The target was the bacterial ribonuclease VapC: MIAEAFLDTNILLYACSAAPDDAEKKARATDLILTTRFALSSQVLQEFIANALRKPALGISESGIDATLELATHAPVKPVDLELIIRAVALRRRFQISHWDATIVAAAQALGCETLYSEDLSHGQDFEGLRVINPFL

The starting binder was a nanobody: EVQLVESGGGLVQPGGSLRLSCAASGGTLSSLPGGWFRQAPGKEREFVAAIDEGLGLYAYADSVKGRFTISADNSKNTAYLQMNSLKPEDTAVYYCAKNFPSRQPDWGQGTLVTVSS

Predicted complex (target, then binder):
């Protein structure tokens, strides 16, 4: 199974959001999810669930969480283990990004992804063959 | 292993309509993203439409937006592609797929749609 792209948490949040201000980003995130061979990590899924529960204005129900987890069963999902955390620490130091962002990058690299779709990392930044694309620009 | 059977193709005049069906067995349609693709002679297979009914997500190729509608009936374990206002450019073999996007699609057999005067 080859995943071409890794999706950061905001992609899943926008796809599931019922907030009216998110409509344009929802459309783009939906397109990515339905047309891209994507991968995720356990961190992305944990962040998605935490935000869905913490932010009622998004309108993401328990059934929406269940449906997102069902979708994830069809994608590569990289667990965050000690080896990945050690790699993330090195990436954080080298690229001077947050540790949580470094863990996302490490997971995408470990899965051999060519693209990381992320709103929060710098559009166009290259992490040793992994290119960041902000799909909302 | 999910098995897919397309049906509903045929010859139709420009401006006409057809409804394609994709019946699934060996798995449930509702728990998997599904989609329709098409391949015209001499061209690459191209995306037409996709659905994740559990999340209520729908996507369409620009060339079919407003004319084609994808849907699913989970009680019949079947997906549909309603094709309206058909054009000669829509002539192709239409394929349905499951397990998209996370795995190699579980391709159906294909059904030929010919739009011709």
């Amino acid at each position: 199974m080859i995943a071409e792209a890794f999706l950061d948490t905001n992609i899943l949040l926008y796809a599931c959001s019922a907030a009216p201000d998110d409509a344009e980003k929802k459309a783009r995130a939906t397109d990515l999810i339905l047309t891209t061979r994507f991968a995720l990590s356990s961190q992305v899924l944990q962040e998605f669930i935490a935000n869905a529960l913490r932010k009622p204005a998004l309108g993401i129900s328990e059934s929406g969480i269940d449906a997102t987890l069902e979708l994830a069963t069809h994608a590569p999902v990289k667990p965050v283990d000690l080896e990945l955390i050690i790699r993330a620490v090195a990436l954080r130091r080298r690229f001077q990004i947050s540790h949580w962002d470094a863990t996302i990058v490490a997971a995408a690299q470990a899965l051999g992804c060519e693209t990381l779709y992320s709103e929060d990392l710098s559009h166009g930044q290259d992490f040793e063959g992994l290119r960041v694309i902000n799909p909302f620009l | 292993e999910v098995q897919l059977v397309e049906s509903g193709g045929g010859l139709v005049q420009p401006g006409g309509s057809l409804r394609l069906s994709c019946a699934a067995s060996g798995g449930t349609l509702s728990s998997l993203p599904g989609g329709w693709f098409r391949q015209a002679p001499g061209k690459e297979r191209e995306f037409v439409a996709a659905i994740d009914e559990g999340l209520g997500l729908y996507a369409y190729a620009d060339s079919v937006k407003g004319r084609f509608t994808i849907s699913a009936d989970n009680s019949k374990n079947t997906a549909y592609l309603q094709m309206n206002s058909l054009k000669p450019e829509d002539t192709a073999v239409y394929y349905c797929a499951k397990n998209f996007p996370s795995r190699q699609p579980d391709w159906g057999q294909g059904t030929l749609v010919t739009v011709s005067s």

The site was a largely helical surface, with residues numbered sequentially along each chain. The binder's CDR2 lay against target Ala15, Thr30, Leu34 and Ala67, and its framework Phe47 against target Thr35. CDR1 met target Leu71 and His74, while CDR3 reached target Met1 and the loop bearing Arg37 and Phe38. All structures and binding changes described here were computed, not measured.

The first mutant, Leu32Gln/Ala59Val, altered side chains that rested on target His74 and Leu34, respectively. Predicted affinity decreased sharply, and no reliable pose emerged. Either a polar amide in place of leucine or extra bulk at position 59 could have been responsible.

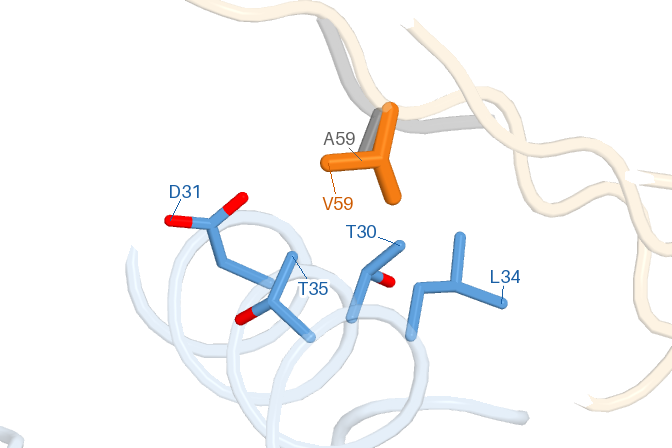
Ala59Val overlaid on the earlier pose near target Asp31 and Leu34, with the old side chain gray, the new one orange and target residues blue. Here and below, any dashes link polar atoms that lie close in one sampled model; the description keeps to bonds found in a majority of the models.

Ser31Arg/Leu32Asp replaced a serine that made a backbone hydrogen bond with target His74, together with the same leucine. It underperformed in silico, and its position was uncertain. Two new charges may have been poorly accommodated beside the imidazole.

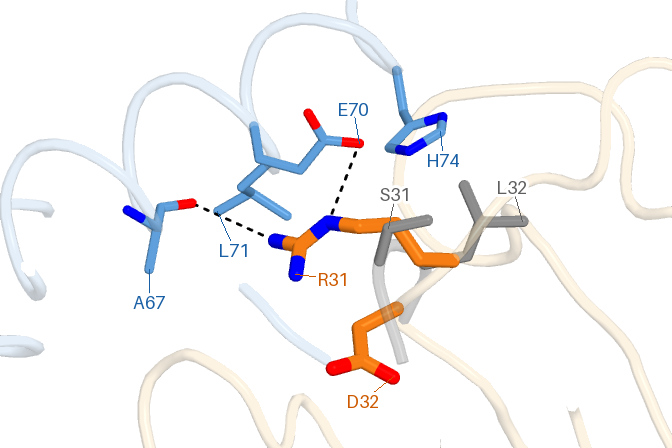
Ser31Arg/Leu32Asp near target Glu70, Leu71 and His74.

Gly54Ala/Tyr58Thr changed CDR2 residues that only grazed the target, the first at Ala67 and the second at Thr30 and Leu34. The modelled interaction got stronger, and this became the working design. Both positions stayed peripheral, but binder Pro101 exchanged target Phe38 for Leu34 and Thr35, and binder Leu57 left Leu34. The benefit may have been indirect, through loop shape.

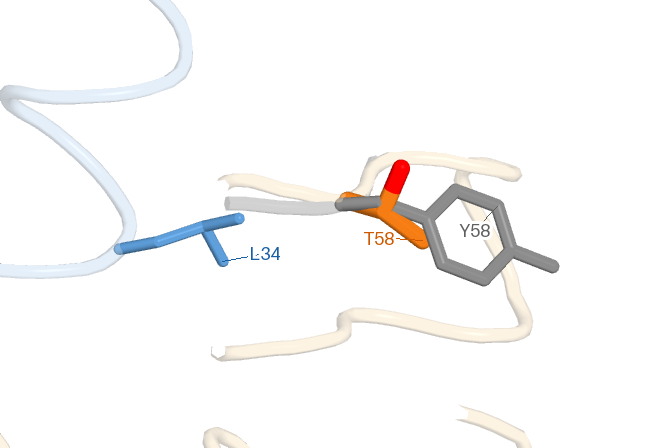
Tyr58Thr beside target Leu34.

In Pro101Asn/Gln104Tyr, the proline had lain along target residues Leu34 to Arg37, and the glutamine had brushed Met1 and Arg37. The pair was predicted to impair binding. With no dependable pose, the cost of losing the ring could not be separated from that of adding tyrosine.

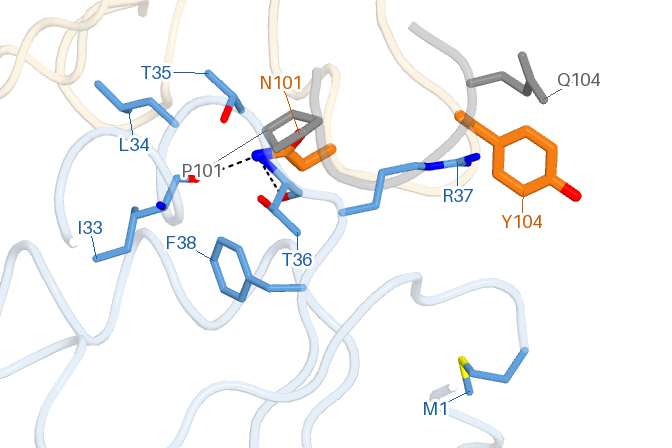
Pro101Asn/Gln104Tyr near target Met1 and Ile33 to Phe38.

Ser31Leu/Pro101Asn combined the same proline mutation with replacement of a serine now only skimming target His74. The modelled interaction got much weaker, and the binder could not be placed reliably. The shared mutation suggested that asparagine suited CDR3 poorly as the loop then stood.

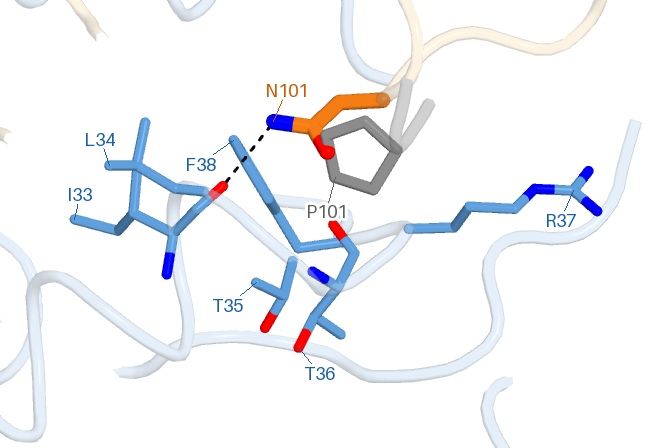
Pro101Asn beside target Ile33 to Phe38.

Ala59Val/Arg103His altered an alanine set against target Asp31 and Leu34 and an arginine that made a backbone hydrogen bond with target Arg37. Predicted affinity hardly moved, and the working design was kept. Valine retained both contacts, while histidine lost the bond and lightly touched target His74. This tolerance of valine cast suspicion on Leu32Gln in the first mutant.

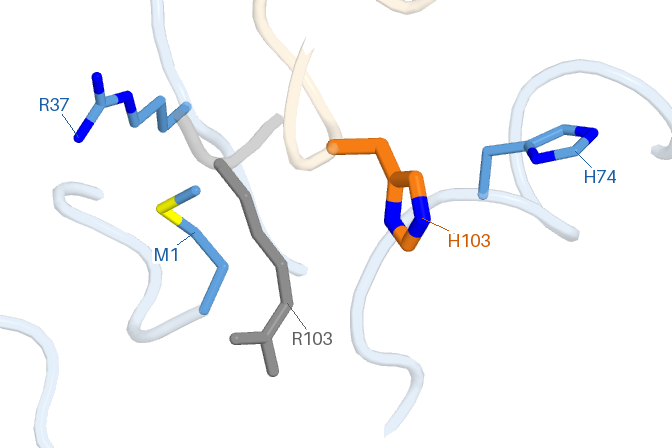
Arg103His near target Met1, Arg37 and His74.

Ser31Leu/Thr58Arg involved marginal contacts, with target His74 for the serine and Thr30 and Leu34 for the threonine. It performed about as well in silico and was not adopted. Leucine found no lasting partner and arginine stayed at the rim, although binder Leu57 regained target Leu34. Position 58 seemed exposed enough to accept very different side chains.

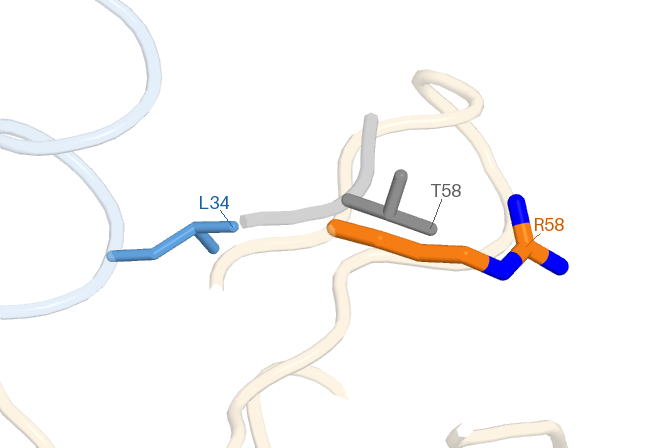
Thr58Arg beside target Leu34.

Leu55Ile/Ser102Gly changed a leucine seated on target Ala67 and a serine at the fringe of Arg37 and His74. It was predicted to impair binding severely and gave no trustworthy pose. Isoleucine branches closer to the backbone than leucine and may have fitted the helix badly, though the glycine could also have contributed.

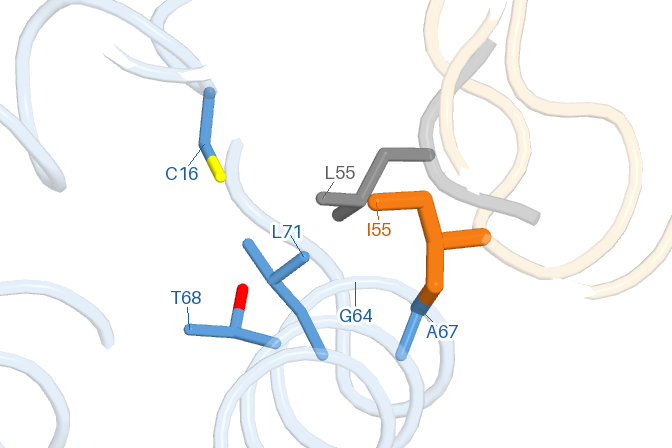
Leu55Ile among target Cys16, Gly64, Ala67 and Leu71.

Ile51Asp/Leu55Ala shortened that leucine and replaced an isoleucine in slight contact with target Leu34. Predicted affinity decreased steeply, leaving the pose unresolved. Alanine offers little nonpolar surface, and aspartate may have disturbed the nanobody's core, into which this isoleucine usually points.

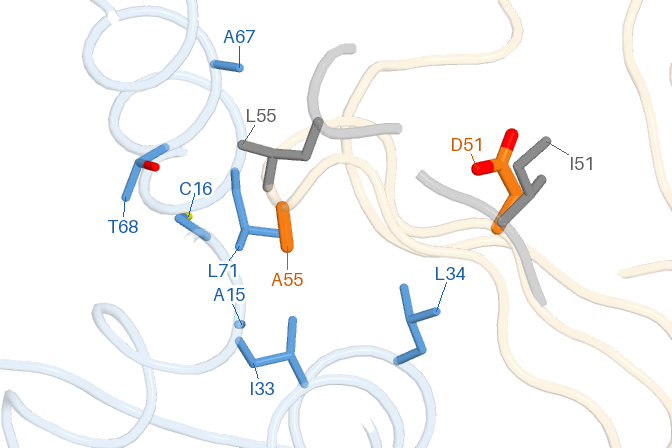
Ile51Asp/Leu55Ala overlaid on the earlier pose near target Leu34, Ala67 and Leu71.

Leu32Phe/Leu57Pro replaced one leucine that now just reached target His74 and another that lay on Thr30. The mutant underperformed badly in silico, without a convincing pose. Proline may have distorted CDR2, or phenylalanine may have crowded CDR1.

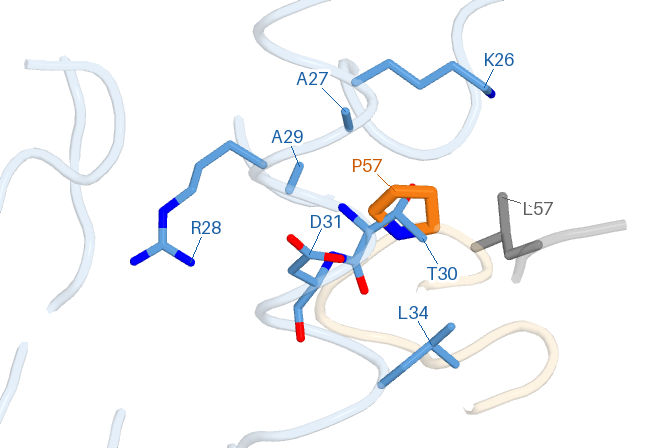
Leu57Pro overlaid on the earlier pose near target Thr30, Asp31 and Leu34.

Asp52Phe, a single mutation, removed a carboxylate at the edge of target Leu34 and Leu71. Predicted affinity increased, and the mutation was carried forward. The ring settled on target Ala67 and Leu71, while binder Leu55 gained target Cys16 and Gly64. An aromatic side chain probably covered this nonpolar patch better than a charge that is costly to strip of water.

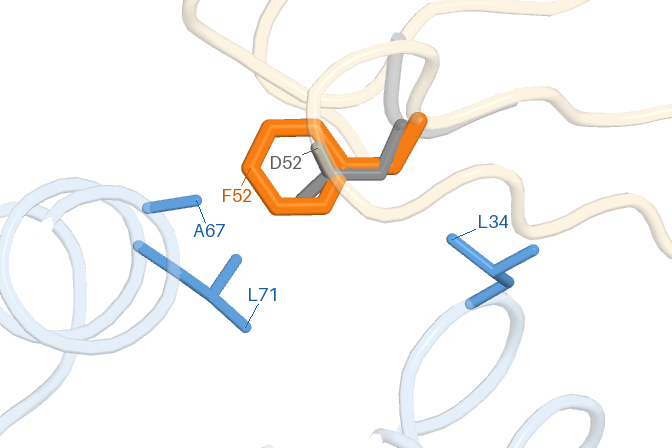
Asp52Phe near target Leu34, Ala67 and Leu71.

Ala50Pro/Phe52Trp enlarged that ring on target Ala67 and Leu71 and replaced an alanine resting on Leu34. The modelled interaction became far weaker, with no well-defined pose. The indole may have been too large, or proline may have disrupted the strand leading into CDR2.

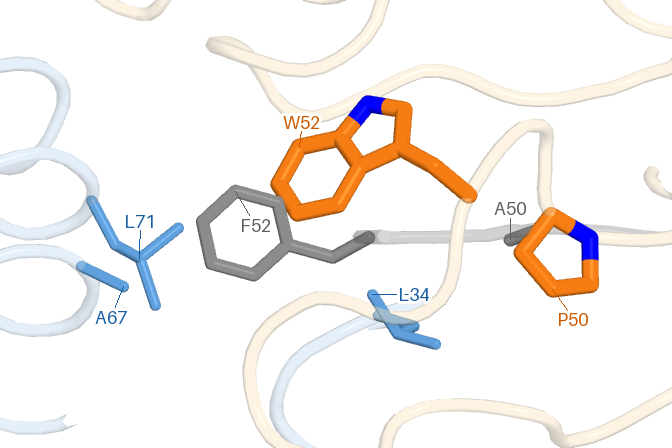
Ala50Pro/Phe52Trp overlaid on the earlier pose near target Leu34, Ala67 and Leu71.

Ser31Leu/Arg103Glu changed a serine then grazing target Glu70 and an arginine lying against target Arg37. It outperformed the working design in silico and replaced it. Glu103 formed a salt bridge with Arg37 and touched target Met1, whereas Leu31 had no stable contact. Binder Pro33 moved from target Leu71 to His74, which binder Leu32 released. Turning like charges into opposite ones was a plausible explanation, although neither mutation was tested alone.

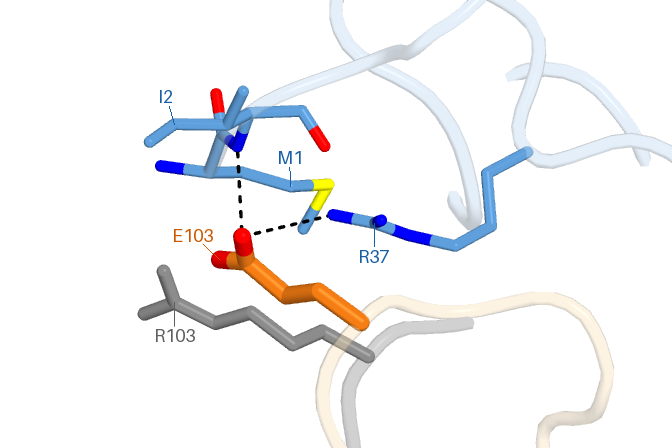
Arg103Glu near target Met1, Ile2 and Arg37.

Glu53Ala/Phe100Lys replaced a glutamate with no persistent target contact and a phenylalanine on target Thr35. The pair was predicted to improve binding, and both mutations were retained. Ala53 remained free, while Lys100 lay against target His74. Binder Leu31 now met target Glu70 and made a backbone hydrogen bond with His74, and binder Asn99 bonded to the backbone of target Leu34. The loops appeared to have resettled, though either mutation might have prompted this.

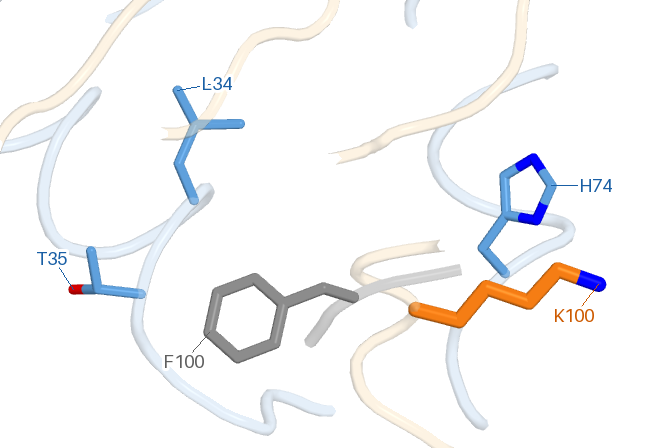
Phe100Lys near target Leu34, Thr35 and His74.

Phe52Met/Lys100Ser altered the ring on target Leu71 and the lysine on His74. Predicted affinity decreased greatly. Methionine still met Leu71, but serine scarcely reached His74. Binder Leu31 lost its hydrogen bond and binder Leu55 lost target Cys16, while binder Leu32 and Pro33 returned to their earlier partners. Serine was perhaps too short, or methionine too flexible to support its neighbors.

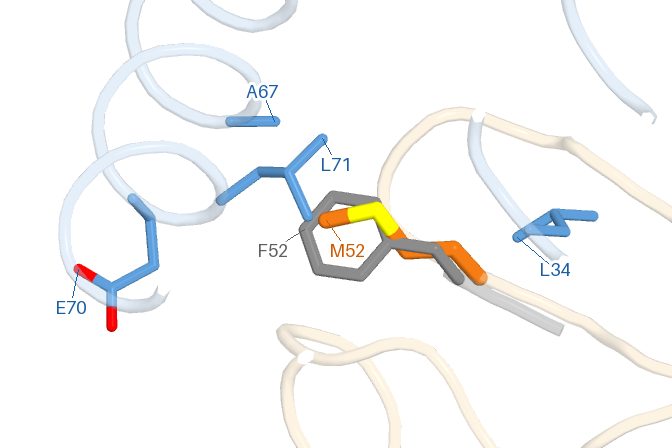
Phe52Met near target Leu34, Ala67, Glu70 and Leu71.

Leu55Gly/Glu103Ser removed a side chain spanning target Cys16, Gly64 and Ala67 and shortened a glutamate that made a backbone hydrogen bond with Arg37. The mutant fell far below the working design in silico and could not be positioned with confidence. Both nonpolar packing and charge complementarity had probably been lost.

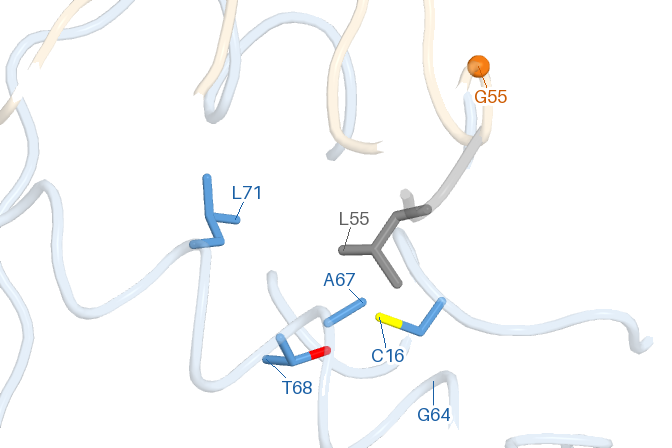
Leu55Gly overlaid on the earlier pose near target Cys16, Gly64 and Ala67.

In Pro101Asn/Ser102Gly, the proline had touched target Arg37, Phe38, His74 and Ala75, with a backbone hydrogen bond to Arg37. The serine had bonded to the backbone of target His74 and touched Pro76. The modelled interaction got stronger, and this became the working design. Asn101 held only Arg37, keeping the bond, and Gly102 had no regular partner. Binder Lys100 gained a hydrogen bond to the backbone of target Ile33, while binder Asn99 lost its bond to Leu34. Binder Pro33 regained target Leu71, and binder Phe52 added Glu70. Both mutations had appeared in weaker mutants, so their value seemed to depend on context, perhaps by letting the remodelled CDR3 flex and seat its lysine.

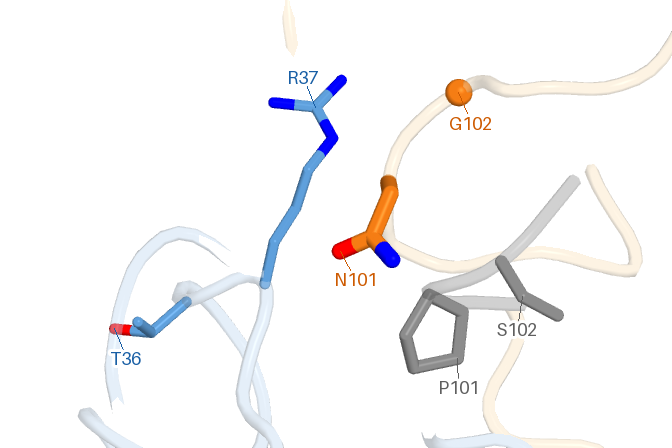
Pro101Asn/Ser102Gly near target Thr36 and Arg37, with the old binder overlaid on the new pose.

That mutant was the best overall, with a confidently modelled interface and far higher predicted affinity than the start. It carried Ser31Leu/Asp52Phe/Glu53Ala/Gly54Ala/Tyr58Thr/Phe100Lys/Pro101Asn/Ser102Gly/Arg103Glu.

Its sequence was: EVQLVESGGGLVQPGGSLRLSCAASGGTLSLLPGGWFRQAPGKEREFVAAIFAALGLTAYADSVKGRFTISADNSKNTAYLQMNSLKPEDTAVYYCAKNKNGEQPDWGQGTLVTVSS

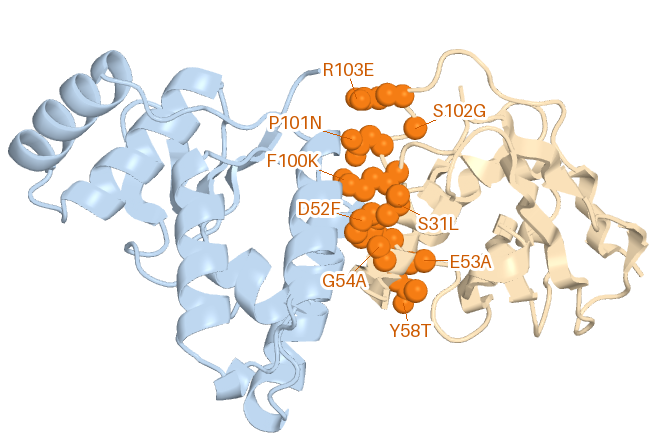
The final complex, with the target pale blue, the binder pale orange and side chains that differ from the start as orange spheres.

The predictions favored a nonpolar CDR2 face against the target's helices. Binder Phe52, the only mutation tested alone, covered target Ala67, Glu70 and Leu71, and binder Leu55 spanned Cys16, Gly64 and Ala67. Binder Leu57 and small side chains at 50 and 59 surrounded target Leu34, with framework Phe47 on Thr35. In CDR1, Leu31 and Pro33 engaged target Glu70, Leu71 and His74.

At the target's loop, the predictions favored polar partners: a long lysine at binder position 100, bonding to the backbone of target Ile33 and Thr36, and a glutamate at 103, paired with target Arg37. The intervening Asn101 and Gly102 were favored only together, in the remodelled loop. The changes to avoid, all inferred from paired mutations, were replacing binder Leu32 or Leu55, putting proline at 50 or 57 or aspartate at 51, exchanging Phe52 for tryptophan or methionine, and shortening Lys100 or Glu103 to serine.